# Editing a nanobody against a DUF952 domain-containing protein

The starting design is a 116-residue nanobody that rests all three CDRs and a little framework against a DUF952 domain-containing protein from the Terrabacteria group.

Target: MKILHICAKDDWQQATARGEYLADSLENEGFIHCSRSEQVEKVANSFYVGLPGLVLLHIDADRLTAEVKWEAADGDEFPHIYGPINLDAVVEIEEFEPGEDGLFKYPS

Starting nanobody: QVQLQESGGGLVQAGGSLRLSCAASGNINSSWAMGWYRQAPGKEREFVAGIISSMTSYADSVKGRFTISRDNAKNTVYLQMNSLKPEDTAVYYCAAATRSNLGGYWGQGTQVTVSS

In silico complex, binder last:
Amino acid sequence: MKILHICAKDDWQQATARGEYLADSLENEGFIHCSRSEQVEKVANSFYVGLPGLVLLHIDADRLTAEVKWEAADGDEFPHIYGPINLDAVVEIEEFEPGEDGLFKYPS
Amino acid sequence: QVQLQESGGGLVQAGGSLRLSCAASGNINSSWAMGWYRQAPGKEREFVAGIISSMTSYADSVKGRFTISRDNAKNTVYLQMNSLKPEDTAVYYCAAATRSNLGGYWGQGTQVTVSS
């Protein structure tokens, strides 16, 4: 099953040097926020309006060493990764840039 | 429940400066997206500036003139507005988005009027 994570390209590059991906939410909330492809546009436009230099990490959930929980939020269910993301679970890195109005489009 | 309250709006001459404040009643952390939006009469609300974690973003029309910042101790987000133009006249809204509320929390707005 494939899930997506939005992050700064620089944060992904630091993860490749470190050997695993860590997000601030792991320390602050205990898990890393992910999305289904259908949820990405709304999340991006809620949190990342106008921010360049983002990537989408395409994650094969079956390759994760950490537990994935699907938890209720915003009237929907979102996948949460309860631990670091092992790099071999990331199967694609997609550049993710806003339009001229600062808004993202992500057709699902 | 989070309540947001803007302050610092008013009348200012073109070329002048204002600092808007957005005080939050709830516990806000760096994982929340905080931002400023504005709406001029007869226009759609537009993005002005945002902050999440250590990242900031700005609409092209305000880059170099406006600075968003956050004071963790005061649970407050600021918008420093310099070199103001009549085109910056609008009601300015503070907003916060969280993972449980993607539509976000919104303040009531504060009027900024820039006279020529």

Numbering runs sequentially along each chain, without an antibody scheme. All structures and binding effects here are computed predictions, not experimental results.

Target F47 is central, met by the binder's A33, I52, R99 and L102. To one side, CDR3 covers target H33, K42, S46 and D74. To the other, CDR2 follows the target loop from Y48 to L51, while the binder's own F47, a framework residue, leans on target V49. Each round edits the best design so far, called the parent.

## Round 1: S31->T, N101->A, L102->F

Binder S31 grazes target E29 and F47, and binder N101 grazes target D74. L102 lies against target K42, S46, F47 and D74, its backbone hydrogen-bonding to S46 and D74.

The modelled interface deteriorates, so the parent stays. T31 meets target S25 and E29, and F102 adds target V43 and F78 but loses the S46 bond. That loss may outweigh the extra packing, though any of the edits could be responsible.

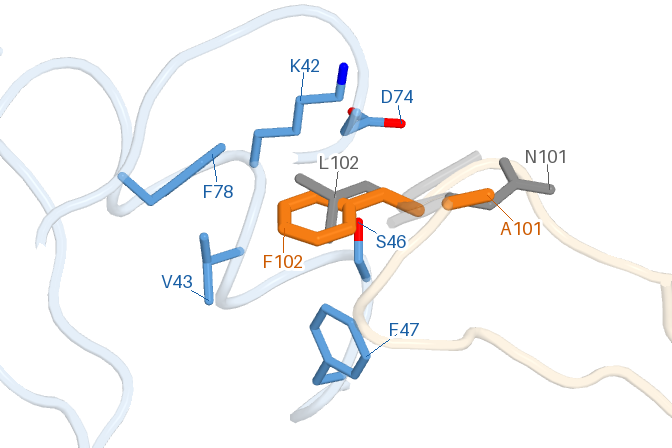
L102->F and N101->A near target K42, S46, F47 and D74, with old side chains gray, new ones orange and target residues blue. Dashes in these pictures mark polar contacts in a single prediction; only those that persist from model to model count as bonds in the text.

## Round 2: T56->F, S57->N

In CDR2, T56 only brushes target L51. S57 hydrogen-bonds to the backbone of target V49 and sits against G50 and L51.

With this pair the modelled interface deteriorates. N57 keeps serine's contacts, F56 remains peripheral, and binder M55 gains target Y48, so the contacts do not explain the decline.

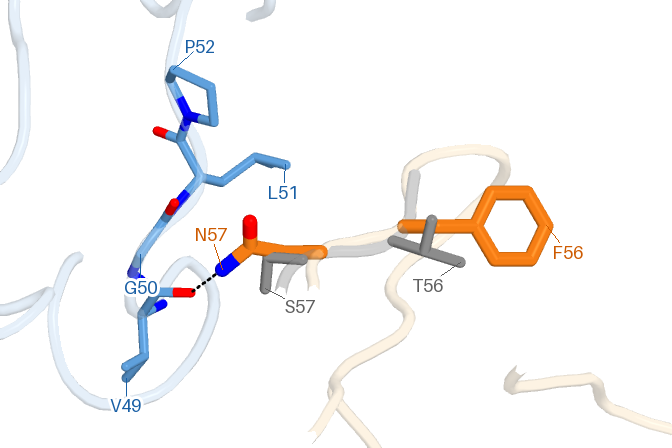
S57->N and T56->F beside target V49, G50, L51 and P52.

## Round 3: S31->Y, I52->H, A97->W

S31 lies at the rim, I52 rests on target F47 and Y48, and A97 meets target S46.

The modelled interface is essentially unchanged, and the parent is kept. Y31 settles against target E29 and F47, H52 adds a hydrogen bond to that F47's backbone, and W97 still meets target S46. The larger residues seem tolerated, although gains and costs could be cancelling.

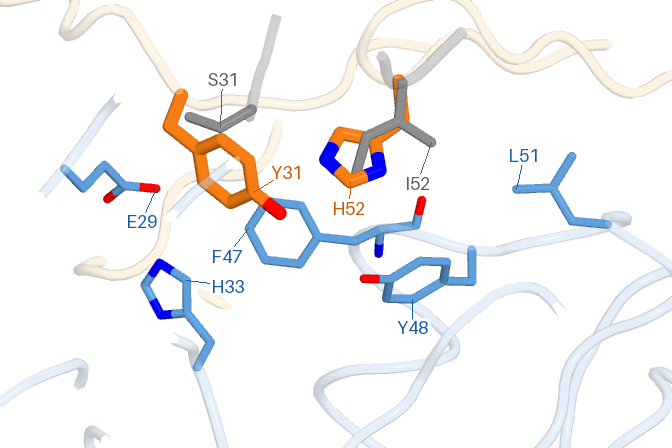
S31->Y and I52->H with target E29, F47 and Y48.

## Round 4: S31->L

The CDR1 serine that skims target E29 and F47 now changes alone.

The modelled interface deteriorates sharply, leaving no reliable pose. Size alone is an unlikely cause, since tyrosine fitted in round 3. Perhaps a wholly nonpolar side chain sits poorly beside target E29 or alters the binder's loop.

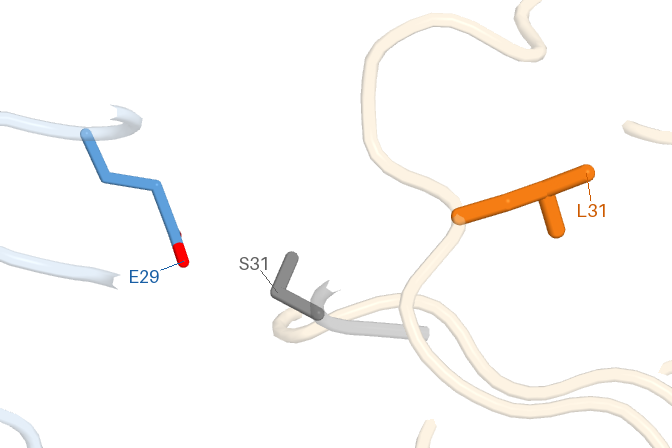
S31->L near target E29, with the variant laid onto the parent's pose.

## Round 5: S31->R, R99->S, L102->G

The rim serine changes along with R99, which lies on target H33 and F47, and L102, which spans the target's K42 to F47 helix and D74.

A large deterioration of the modelled interface follows, and the nanobody cannot be placed with confidence. Stripping two long CDR3 side chains probably removes central packing, though R31 may contribute.

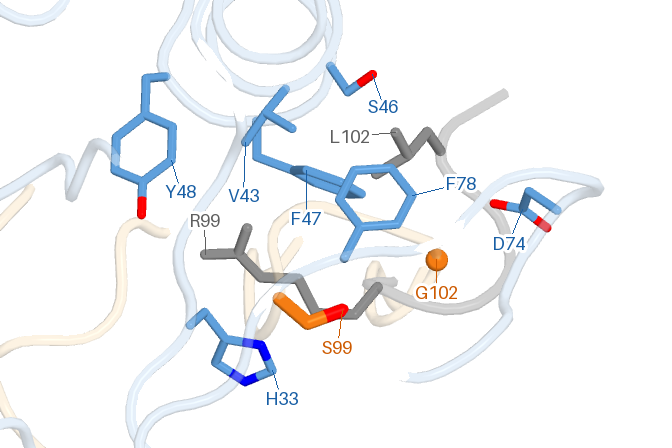
R99->S and L102->G among target H33, S46, F47 and D74.

## Round 6: T98->R

T98, in CDR3, makes only glancing contact with target F47.

The modelled interface deteriorates severely, with no dependable pose. Since threonine offers the target so little, its role may be to shape CDR3, in a spot unsuited to a long, charged side chain.

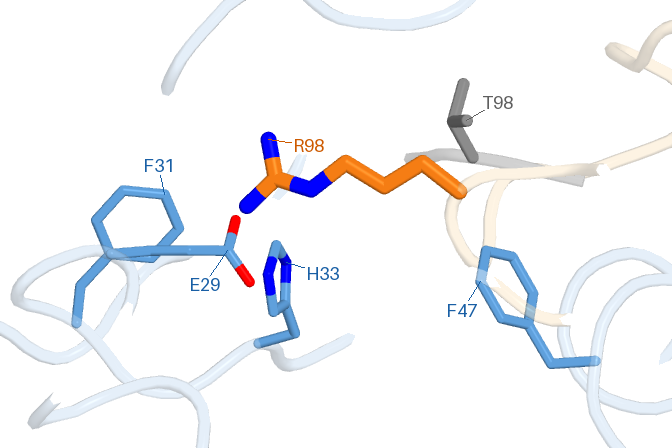
T98->R overlaid on the parent's pose, near target E29, F31, H33 and F47.

## Round 7: S57->I, T98->I, R99->K

S57 bonds to the target's V49 backbone, T98 skirts target F47, and R99 covers target H33 and F47.

Again the modelled interface deteriorates greatly and no convincing pose emerges. Isoleucine cannot make serine's side-chain hydrogen bond and may crowd the target loop, but the CDR3 edits are equally plausible causes.

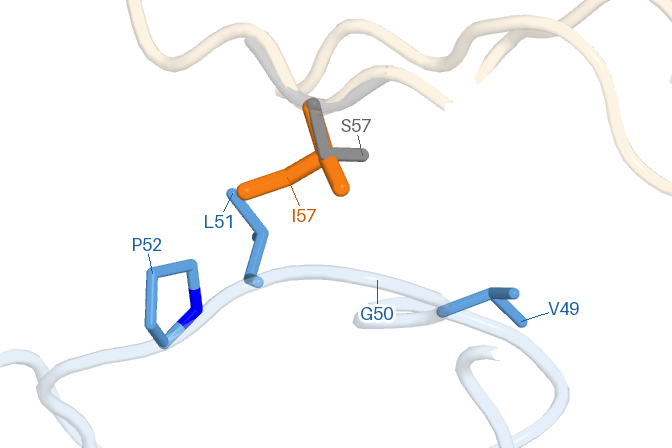
S57->I superposed on the parent's pose, beside target V49 to P52.

## Round 8: A33->Q, N101->F

Binder A33 sits directly against target F47, while N101 hardly reaches target D74.

The modelled interface deteriorates, and the starting design remains the parent. Both new residues keep the old contacts, which leaves the cause unclear. Glutamine may be cramped, and the new ring finds little to bury itself against.

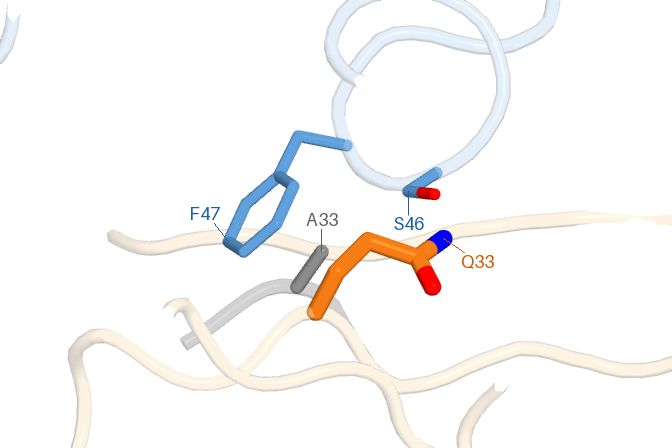
A33->Q next to target S46 and F47.

## Round 9: S57->G

This edit removes the side chain that bonds to the backbone of target V49 and presses on G50 and L51.

The modelled interface improves, and G57 is carried forward. Glycine only brushes that loop, but the binder's F47 now reaches target G50 and G102, and binder D60 forms a backbone-to-backbone hydrogen bond with target E100. Serine, despite its hydrogen bond, probably held the framework away from the target.

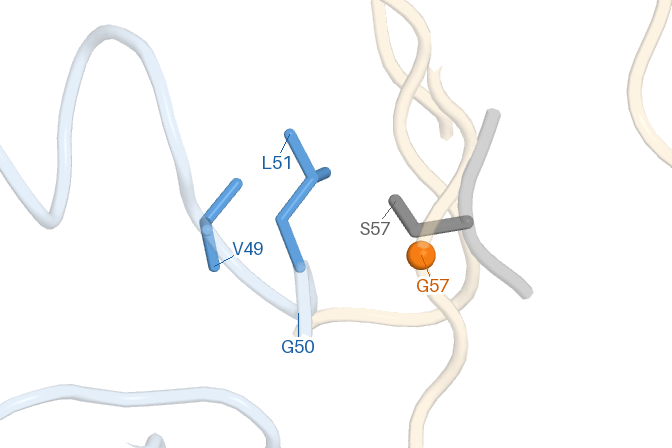
S57->G beside target V49, G50 and L51.

## Round 10: M55->R, A97->I, S100->L

M55 rests on target L51 and A97 on target S46, while S100 just reaches target D74.

Together the edits improve the modelled interface, and all join the parent. R55 forms a salt bridge with target D11, I97 extends to target F47, and L100 lightly touches target A73 and D74. Binder R99 and L102 both gain target V43, while respectively losing a hydrogen bond to target Y48 and packing against target F47. Charge pairing and fuller nonpolar packing could both help, but neither is isolated.

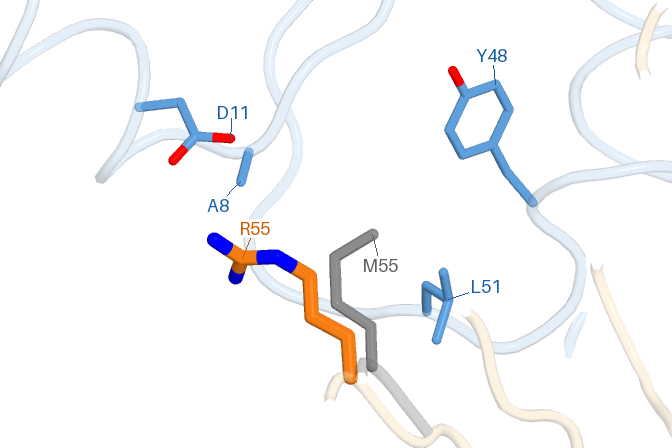
M55->R with target A8, D11, Y48 and L51.

## Round 11: G57->S, L100->S

Two starting serines return, replacing G57, which skims target G50 to P52, and L100, which skims target A73 and D74.

The modelled interface deteriorates steeply. S57 regains its bond to target V49, but the framework loses its packing on target G102 and its bond to target E100. This supports the idea of serine as a spacer, although losing leucine may also matter.

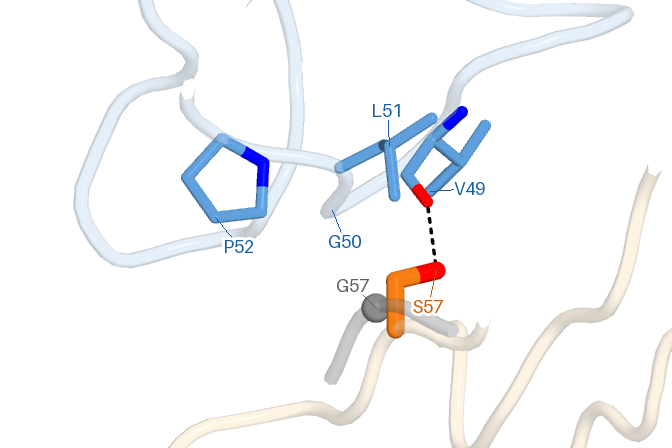
G57->S against target V49, G50, L51 and P52.

## Round 12: Y58->I, L100->Y

Both positions are marginal, with Y58 near target G50 and L100 near target A73 and D74.

Here the modelled interface deteriorates heavily. Y100 lies against target A73 and I58 stays marginal. Binder R99 trades packing on target V43 for a bond to Y48, and binder F47 loses target G102. The nanobody may have shifted enough to loosen its framework contact.

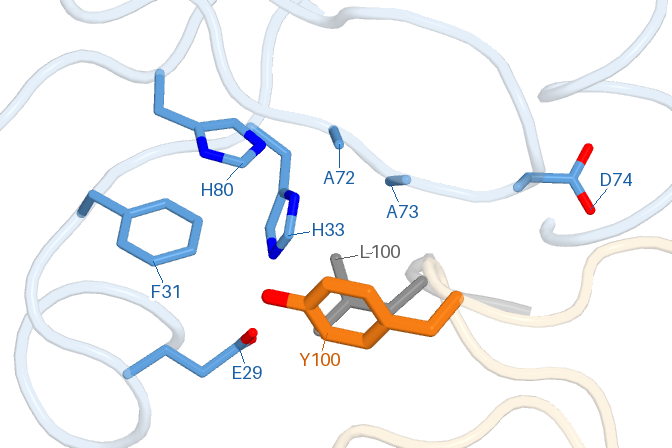
L100->Y among target H33, A73, D74 and H80.

## Round 13: A33->S, R99->L

A33 touches target F47. R99 lies along target H33, V43 and F47 and hydrogen-bonds to the C34 backbone.

The modelled interface improves, making this the new parent. S33 keeps its packing and adds a hydrogen bond to the backbone of target F47, while L99 covers target H33 and F47. Binder R55 also gains target A8, and L100 gains target H33. A small hydrogen-bond donor and an uncharged side chain against these rings plausibly both help, but their shares are unknown.

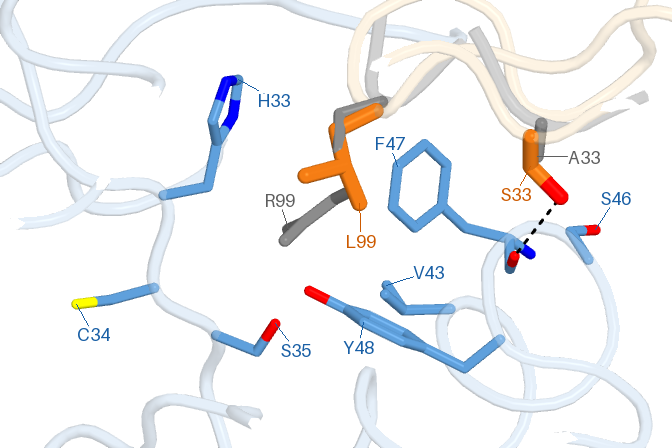
R99->L and A33->S around target H33, C34, V43 and F47.

## Round 14: N29->D, S53->R

Neither binder residue has a persistent target contact in this parent, although S53 originally bonded to target D24.

The modelled interface holds level, so neither edit is kept. R53 makes a salt bridge with target D24, and D29 stays unengaged. A peripheral ion pair may only repay the cost of displacing water.

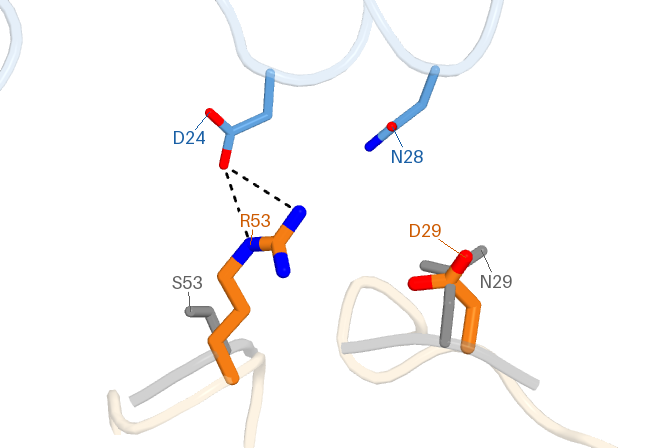
S53->R and N29->D with target D24 and N28.

## Round 15: Y58->L, G103->N

Y58 is in faint contact with target G50, as G103 is with target D74.

Little changes in the modelled interface, and the parent stands. Both replacements remain on the fringe. Tyrosine thus seems dispensable at 58, which suggests round 12 suffered from Y100 or from isoleucine in particular.

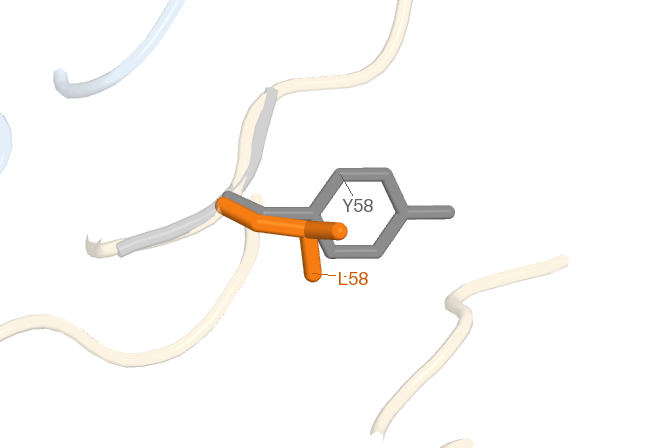
Y58->L, with no target residue close enough to draw.

## Round 16: I97->P

I97, near the base of CDR3, fits against target S46 and F47.

The modelled interface deteriorates drastically, without a credible pose. Alanine, tryptophan and isoleucine have all been accommodated here, so the backbone is the likely problem: proline restricts its geometry and removes its amide hydrogen.

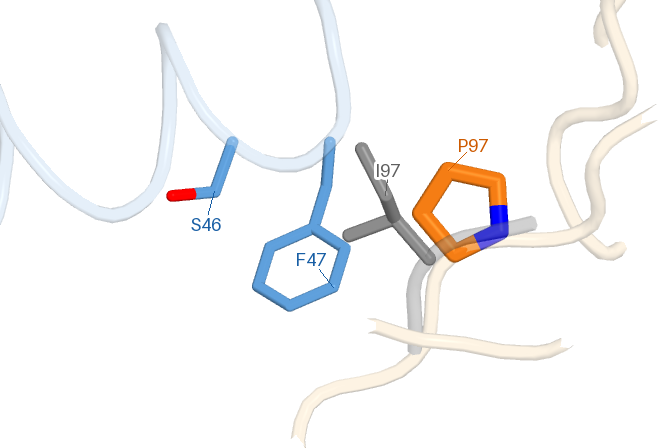
I97->P beside target S46 and F47.

## Round 17: W32->F, L99->T

W32 scarcely contacts target F47, whereas L99 sits on target H33 and F47.

The result is a major deterioration of the modelled interface, and the pose becomes uncertain. Threonine may be too short and polar to cover those rings, or W32 may support the binder's loops.

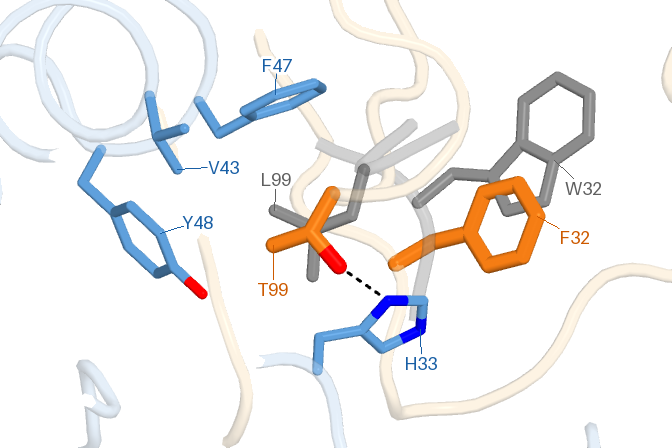
L99->T and W32->F near target H33, V43, F47 and Y48.

## Round 18: L99->W

The leucine on target H33 and F47 is now replaced on its own.

The modelled interface stays about the same, and leucine is retained. W99 adds target V43 and Y48, and binder L100 gains a backbone bond to target D74. However, L100 leaves target H33 and L102 leaves target V43, so the larger ring appears mainly to redistribute packing.

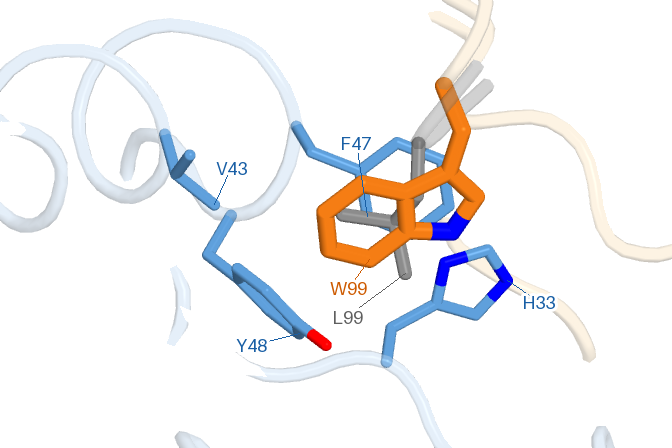
L99->W against target H33, V43, F47 and Y48.

## Round 19: R55->L, L99->Y, L100->D

R55 pairs with target D11 and touches A8. L99 covers target H33 and F47, and L100 shares that histidine.

The modelled interface deteriorates, and the edits are dropped. Y99 packs broadly and hydrogen-bonds to target Y48, but L55 exchanges the salt bridge for target L51, and D100 leaves target H33 to hover near A73 and D74. Since 99 tolerates a large aromatic, the lost ion pair and the neighbouring negative charges are likelier causes.

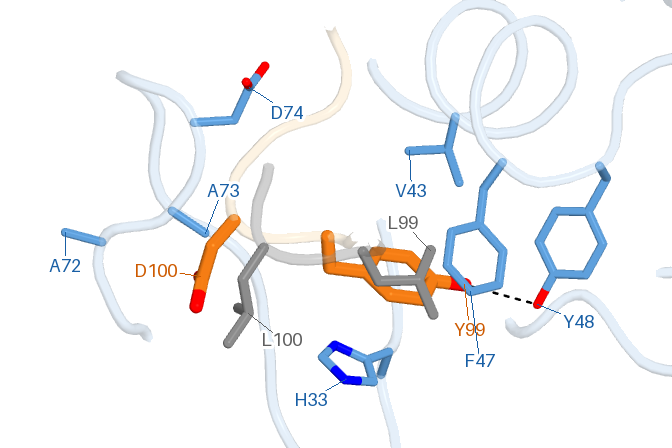
L99->Y and L100->D with target H33, F47, Y48 and D74.

## The final design: A33->S, M55->R, S57->G, A97->I, R99->L, S100->L

The best design comes from round 13 and carries the edits of rounds 9 and 10. Its interface is confidently modelled and greatly improved over the start.

Final nanobody: QVQLQESGGGLVQAGGSLRLSCAASGNINSSWSMGWYRQAPGKEREFVAGIISSRTGYADSVKGRFTISRDNAKNTVYLQMNSLKPEDTAVYYCAAITLLNLGGYWGQGTQVTVSS

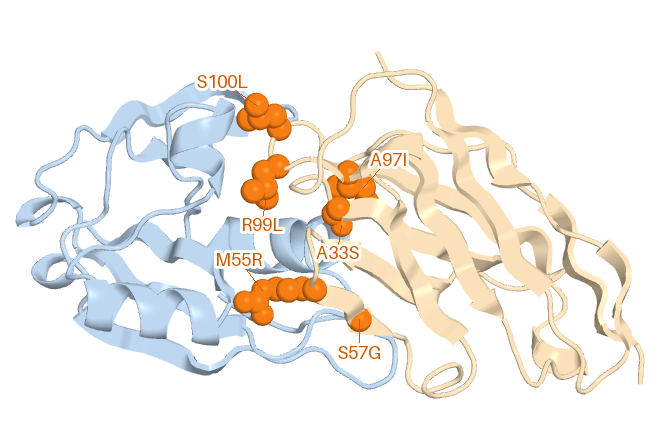
The final complex, with the target pale blue, the binder pale orange and side chains that differ from the start as orange spheres.

## What this target wants from a binder

The predictions favor nonpolar cover over target H33 and the helix bearing V43, S46 and F47, supplied by binder I97, L99, L100 and L102. Leucine suffices at 99, where tryptophan brings no net gain, and the backbone of L102 bonds to target D74. Binder I52 covers target F47, Y48 and L51, while a small serine at binder 33 reaches the backbone of target F47.

In CDR2 they favor arginine at 55, opposite target D11, and glycine at 57, which apparently lets binder F47 and D60 reach target G102 and E100. That glycine is the only retained edit shown to help on its own.

They disfavor proline at binder 97, arginine at 98 and leucine at 31, even though the last two positions hardly contact the target. Combined edits also caution against restoring a side chain at 57, shrinking 99 or 102, or placing an acid at 100. Extra contacts at the rim are a poor guide to predicted binding; keeping the central packing and the framework seated appears to matter more.